# Mutations in a minibinder against RNA polymerase III subunit RPC9

A binder at this site has to cover exposed leucine, valine and isoleucine side chains while accommodating the asparagines and charged residues among them. Burying nonpolar surface is generally favorable, but polar groups that lose their water need new partners. The target was DNA-directed RNA polymerase III subunit RPC9 from Leotiomycetes.

Target sequence: MKILEAQSATLTNFEVYTHLKDVQTKHRTGGRRPGNLDNVMKELIQYLEEAPSPLAQKPCPYKEDTIRNLLEQLRPYDLTKAEILMIINHRPTSMENLNIIIEELELRFPDENEQWAIIDIVKEVLGAQDAEEMKQAMADNTEIAKKDEQKRQEDEKRRYDAMMMDE

Starting binder sequence: QDELYEFSREMASVAAYIIKNAESEEEFNREFSEAADKMAEQASDVGLSDEEFDLLLQLFYRVALNNFEYYQAERKLNQ

A model of the two together, with the target as the first chain:
């Protein structure tokens, strides 16, 4: 819990990713072989580097000043800290996805031009790559994706039961 | 090495279940903390020190919490 206490600000997935890569780099440049921690961290790094993660974009638009730049451009819209965190982590490039993040979007921003302005800022600062590809992939494989998702959920429940429910 | 891979997958799978099924942040935090305690019992068996596990846990918790908040928001919208 020291991360939460020491910084007073919530940590974004990009900041987590940057930290993981820094640890990985220091171990390799120090002449060390990959340790147990490096091997376990590979799963989390892979999750963040692969689609649909916004960090999977090529080239990745997230860099040192991305959060500050986003905050500066979004300032006129008085978004909450939690909404901004979700925008950084999930990159809503469609009205549907923005509506997930901003509760009662039409009441909050009655001028539809402001709703689209927010989306345009997100696309400009955080990238727009893969929005159309994600829609196409979901549409093309909906039947298969549903069955694969069900299997994944069943496996997740099985592992949860095994860990959390004693034998 | 395979034991470390399975340890990682166990963490991810249990967290994914908690993310999708917890009904509040309080419940999420309680369940995640319980899972973390159980995984701490296994961490030395796979060669992780307490310090290494604590670092992994803090980073993993943050990503899991970020996903939980989004999943909760999506679930509310689709009610």
């Amino acid at each position: 819990m020291k991360i939460l206490e020491a910084q007073s600000a919530t940590l974004t997935n990009f900041e987590v990713y940057t930290h993981l890569k820094d640890v990985q780099t220091k171990h390799r440049t120090g002449g060390r072989r990959p340790g147990n921690l490096d091997n376990v961290m590979k799963e989390l790094i892979q999750y963040l580097e692969e689609a649909p993660s916004p960090l999977a974009q090529k080239p990745c638009p997230y860099k040192e000043d991305t959060i500050r730049n986003l905050l500066e451009q979004l300032r006129p819209y008085d978004l909450t800290k939690a909404e901004i965190l979700m925008i950084i982590n999930h990159r809503p490039t469609s009205m549907e996805n923005l509506n997930i993040i901003i509760e009662e979007l039409e009441l909050r921003f009655p001028d539809e031009n402001e709703q689209w302005a927010i989306i345009d800022i997100v696309k400009e600062v955080l990238g727009a790559q893969d929005a159309e590809e994600m829609k196409q992939a979901m549409a093309d494989n909906t039947e298969i994706a549903k069955k694969d998702e069900q299997k994944r959920q069943e496996d997740e429940k099985r592992r949860y039961d095994a860990m959390m429910m004693d034998e | 090495q395979d034991e470390l891979y399975e340890f990682s997958r166990e963490m991810a799978s249990v967290a994914a279940y908690i993310i999708k099924n917890a009904e509040s942040e309080e419940e999420f935090n309680r369940e995640f903390s319980e899972a973390a305690d159980k995984m701490a019992e296994q961490a030395s068996d796979v060669g992780l020190s307490d310090e290494e596990f604590d670092l992994l846990l803090q980073l993993f918790y943050r990503v899991a919490l970020n996903n939980f908040e989004y999943y909760q928001a999506e679930r509310k919208l689709n009610q």

The starting minibinder had 79 residues in three helices. Helix 3 lay along target residues including Val16, Tyr47 and Ile100, while helices 1 and 2 touched the region around target Asn36 and the target's C-terminal segment. All structures and changes in binding described here were computed, and none was checked by experiment.

## Round 1: Leu4→Asp

Leu4→Asp, in helix 1, left predicted binding about the same and was not kept. The leucine had rested against target Asn36 and Val40, whereas the aspartate only grazed Asn36 and Asn39. This suggested that the original nonpolar contact contributed little.

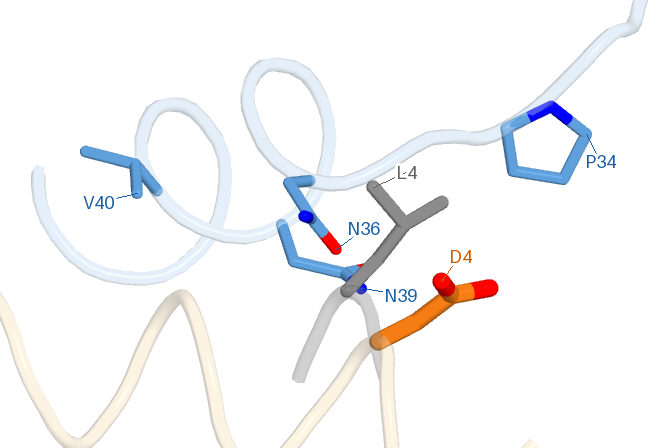
Leu4→Asp, with the old side chain in gray, the new one in orange and target Pro34, Asn36, Asn39 and Val40 in blue. The close-ups each come from a single predicted structure, whose polar contacts are dashed; the discussion ignores those that don't recur across predictions.

## Round 2: Glu52→Pro

Glu52→Pro, in helix 3, was disfavored by the calculation and set aside. Both side chains contacted target Leu37, but other contacts rearranged, and binder Glu6 lost its salt bridge to target Arg159. Proline restricts the backbone and lacks an amide hydrogen, so it may have disturbed the helix.

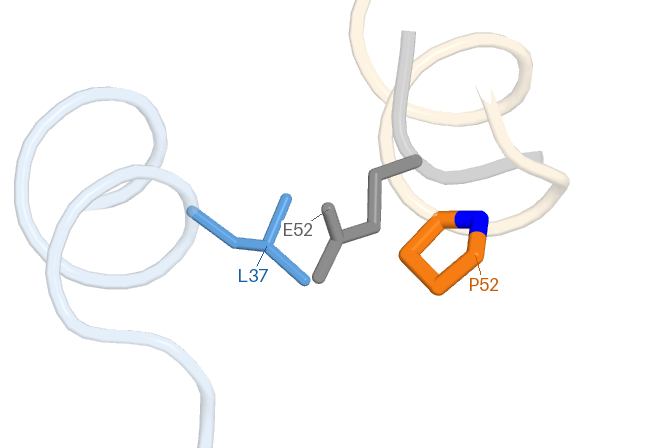
Glu52→Pro beside target Leu37.

## Round 3: Glu34→Gln

Glu34→Gln, in helix 2, made no appreciable difference to the modelled interaction, so the starting design stood. Either residue lay against target Met164, a contact that apparently did not depend on the negative charge.

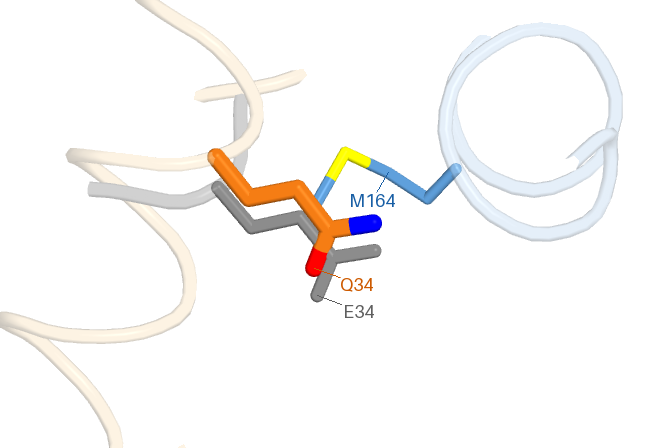
Glu34→Gln beside target Met164.

## Round 4: Ser8→Lys

With Ser8→Lys, in helix 1, the design was predicted to bind much more tightly and became the best design so far. Serine had simply touched target Glu43. Lysine kept that contact and added a salt bridge to Glu43 and a hydrogen bond to target Asn39, so its reach and positive charge probably suited this polar patch.

The binder also shifted, bringing its Phe7 and Met11 onto target Val40 and its Leu4 onto Asn39, while its Glu6 and Glu10 lost their salt bridges to target Arg159. Some of the gain may have come from this repositioning.

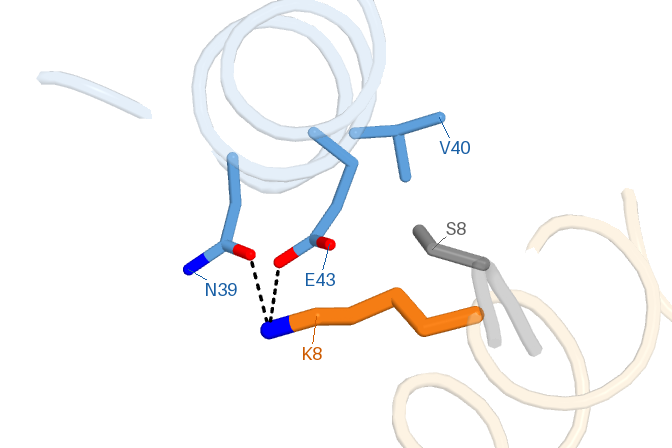
Ser8→Lys with target Asn39, Val40 and Glu43.

## Round 5: Leu48→Ile

Leu48→Ile, in the loop between helices 2 and 3, gave a much poorer predicted binder than the Lys8 design and was dropped. Leucine had sat against target Leu37, which isoleucine scarcely reached. Hydrogen bonds from binder Lys8 to target Asn39 and from binder Asn67 to target Asn13 also disappeared. As the two side chains are isomers, the position of the branch probably mattered.

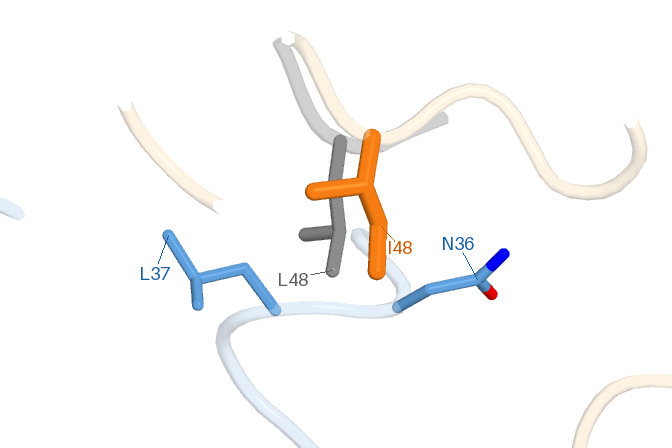
Leu48→Ile with target Asn36 and Leu37.

## Round 6: Tyr70→Ser

Tyr70→Ser, in helix 3, was strongly disfavored by the calculation and was not retained. The tyrosine had covered target His90, Ile100 and Ile101. The variant could not be placed reliably, so its contacts were unknown, but serine was probably too small and polar to replace the ring on this largely nonpolar patch.

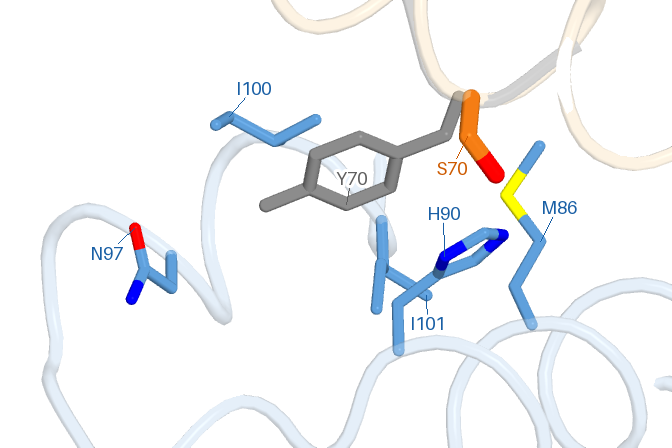
Tyr70→Ser, overlaid on the earlier pose, with target Met86, His90, Asn97, Ile100 and Ile101.

## Round 7: Asn66→Thr

Asn66→Thr, in helix 3, was predicted to destabilize the complex greatly and was rejected. The asparagine had hydrogen-bonded to target Asn13 and the backbone of Leu11, touched Asn89, and formed a backbone hydrogen bond with His90. No trustworthy arrangement emerged for the variant. The shorter, β-branched threonine presumably could not span the same polar partners.

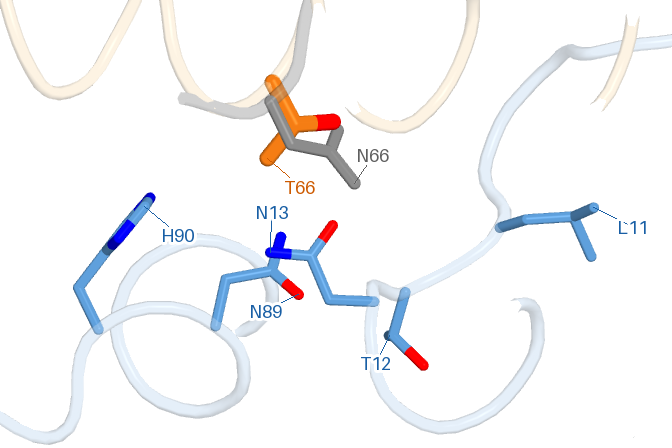
Asn66→Thr, overlaid on the earlier pose, with target Leu11, Thr12, Asn13, Asn89 and His90.

## Round 8: Phe7→Ser

After Phe7→Ser, in helix 1, the modelled interaction got much weaker, so phenylalanine stayed. Its ring had leaned on target Val40, whereas serine found no consistent partner. The binder moved and made other contacts, but its Lys8 lost the hydrogen bond to target Asn39 and its packing against Glu43. The ring may therefore have helped hold helix 1 in position.

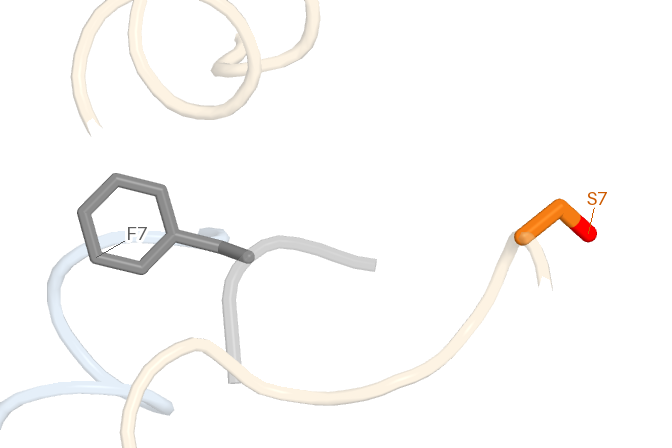
Phe7→Ser, with the old binder overlaid on the new pose and no target residue close enough to be drawn.

## Round 9: Leu55→Val

The Leu55→Val variant was predicted to bind far more weakly and was discarded. This helix 3 leucine had only brushed target His19 and Val23, and valine made no lasting contact. Binder Ala73 gained contact with target Ile100, while binder Asn67 lost its hydrogen bond to target Asn13. These small changes did not readily explain so large an effect, although valine's lower helix propensity may have contributed.

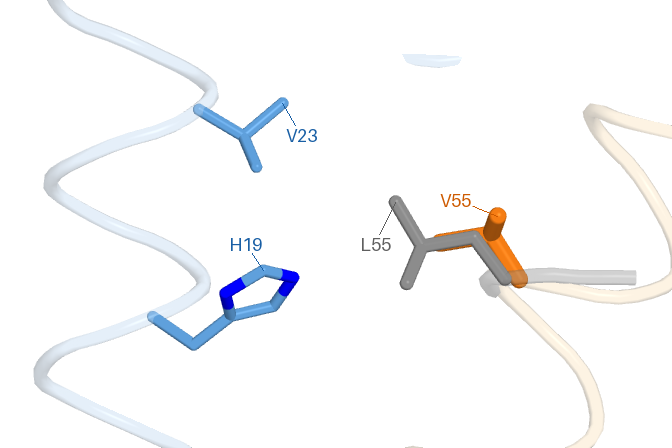
Leu55→Val with target His19 and Val23.

## Round 10: Glu74→Met

Glu74→Met, in helix 3, produced a far poorer predicted binder and was not carried forward. Glutamate had lain against target Ile100, and the variant's placement was too uncertain to interpret. Methionine is ordinarily compatible with an isoleucine neighbor, so the contacts left this result unexplained.

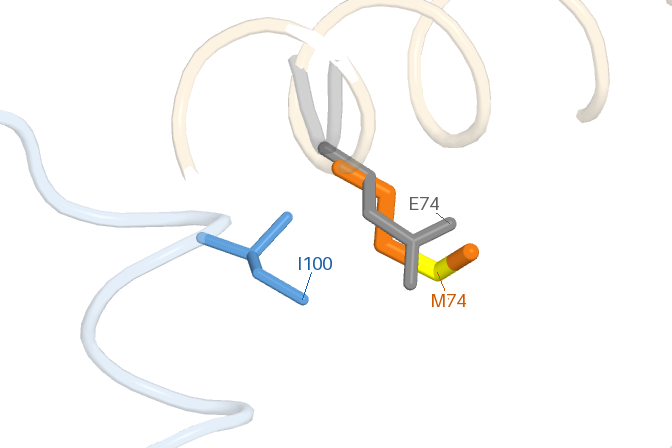
Glu74→Met, overlaid on the earlier pose, with target Ile100.

## Round 11: Asn67→Asp

Asn67→Asp, in helix 3, was predicted to stabilize the complex and joined Lys8 in the best design so far. Aspartate preserved the hydrogen bonds to target Asn13 and Tyr47 and also packed against that tyrosine. A carboxylate is a stronger acceptor than an amide, so it may have reinforced these bonds with little change in shape.

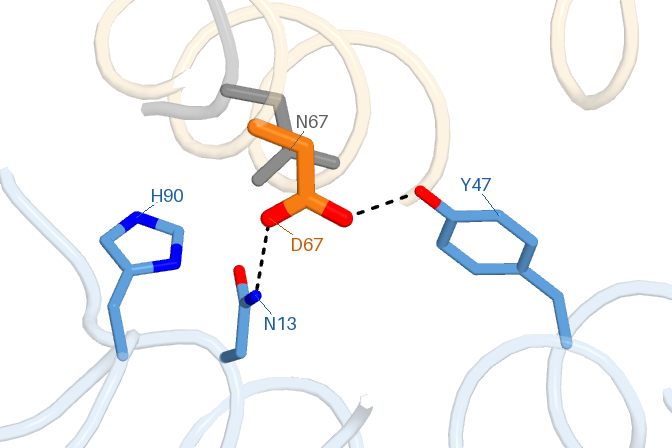
Asn67→Asp with target Asn13, Tyr47 and His90.

## Round 12: Phe32→Met

Phe32→Met, in helix 2, made the modelled interaction much weaker than that of the Lys8/Asp67 design and was dropped. Phenylalanine had only skimmed target Leu4, and methionine had no persistent contact. The binder shifted, gaining contacts with the target's C-terminal segment, while its Lys8 lost the bond to target Asn39 and its Ala15 left target Tyr47. The ring may have mattered mainly for the binder's own fold.

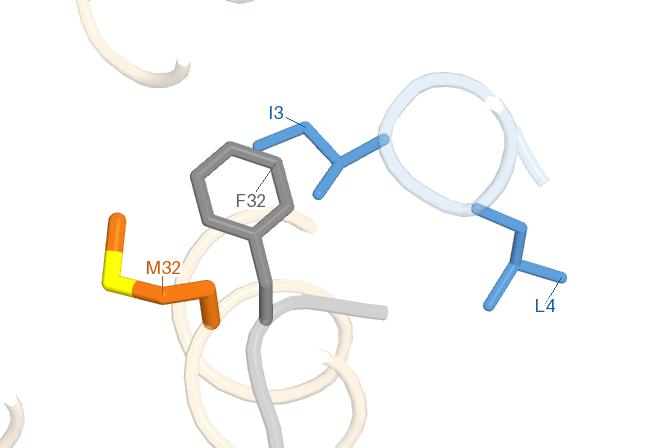
Phe32→Met with target Ile3 and Leu4.

## Round 13: Phe32→Val

Phe32→Val was heavily disfavored by the calculation, and phenylalanine was again retained. No dependable model of the complex was obtained. Losing a marginal contact with target Leu4 seemed insufficient as a cause, and both replacements were consistent with a need for aromatic bulk within the binder.

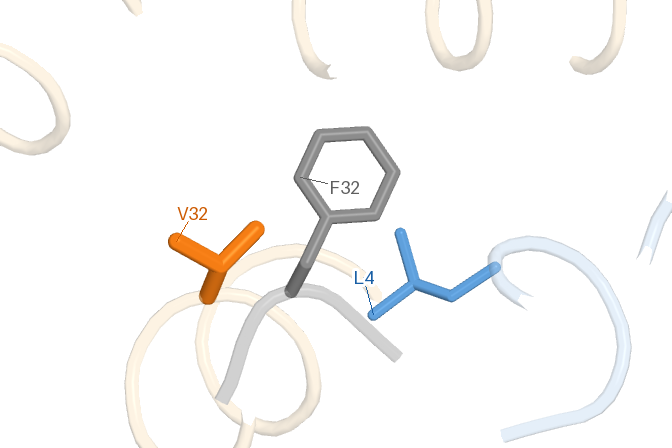
Phe32→Val with target Leu4.

## Round 14: Ala15→Ile

Ala15→Ile, in helix 1, gave a better predicted binder and was added to the best design so far. Both residues contacted target Tyr47. The larger isoleucine probably covered more of the aromatic ring, improving an existing contact without acquiring a new partner.

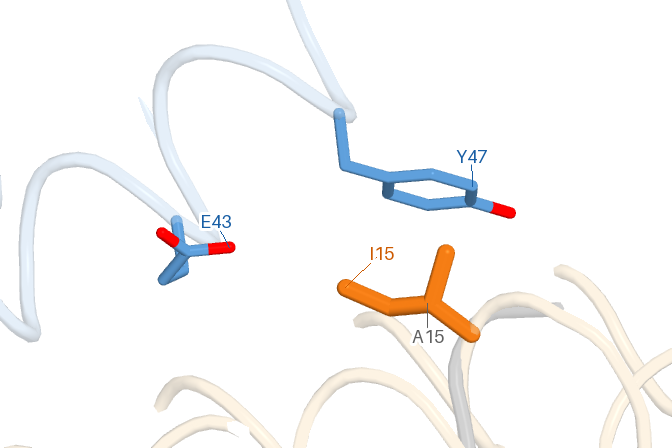
Ala15→Ile with target Glu43 and Tyr47.

## Round 15: Glu74→Leu

Glu74→Leu left the predicted stability of the complex essentially unchanged and was not adopted. Leucine contacted target Ile100 as glutamate had, while binder Gln58 gained contact with target Leu4 and binder Ala73 lost contact with Ile100. The charge at binder position 74 thus appeared dispensable, making its loss an unlikely explanation for the methionine result.

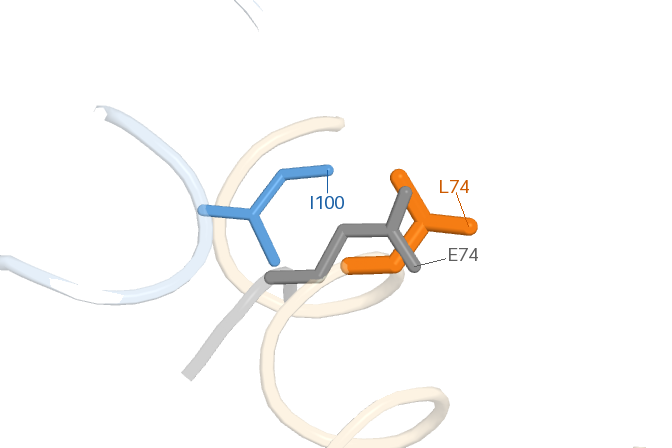
Glu74→Leu beside target Ile100.

## Final design: Ser8→Lys, Ala15→Ile and Asn67→Asp

The best design overall carried these three mutations and was predicted to bind much more tightly than the starting design. Its interface was modelled with confidence and no longer included the target's C-terminal segment.

Final binder sequence: QDELYEFKREMASVIAYIIKNAESEEEFNREFSEAADKMAEQASDVGLSDEEFDLLLQLFYRVALNDFEYYQAERKLNQ

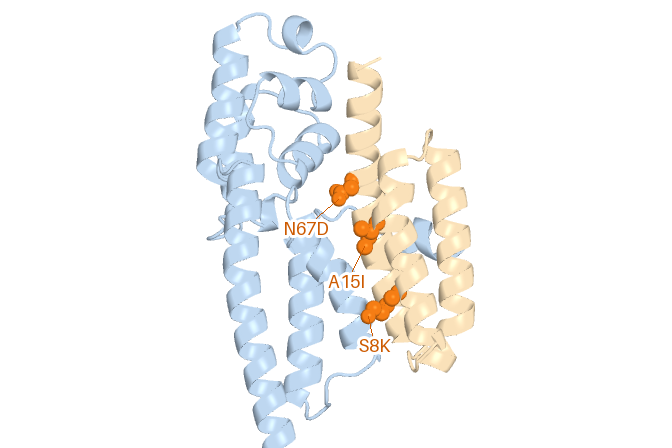
The final complex, with the target in pale blue, the binder in pale orange and the side chains from Ser8→Lys, Ala15→Ile and Asn67→Asp as orange spheres.

## What this target wants from a binder

The predictions favored an interface built on helix 3. Binder Leu56, Leu59, Phe60 and Val63 covered the nonpolar surface around target Val16, Leu20, Val40 and Leu44, although these binder positions were never varied. Farther along, the preferred residues were asparagine at 66 for target Asn13 and the Leu11 backbone, aspartate at 67 for target Asn13 and Tyr47, and a large aromatic at 70 for target His90, Ile100 and Ile101.

On helix 1, the calculations favored a long cationic side chain at 8 facing target Asn39 and Glu43, phenylalanine at 7 against target Val40, and a larger nonpolar residue at 15 against target Tyr47. They argued against proline at binder position 52, methionine at 74, smaller replacements for Phe7, Phe32 or Tyr70, and β-branched replacements for Leu48, Leu55 or Asn66. They also favored keeping binder Phe32 and Leu55 even though both made little contact with the target.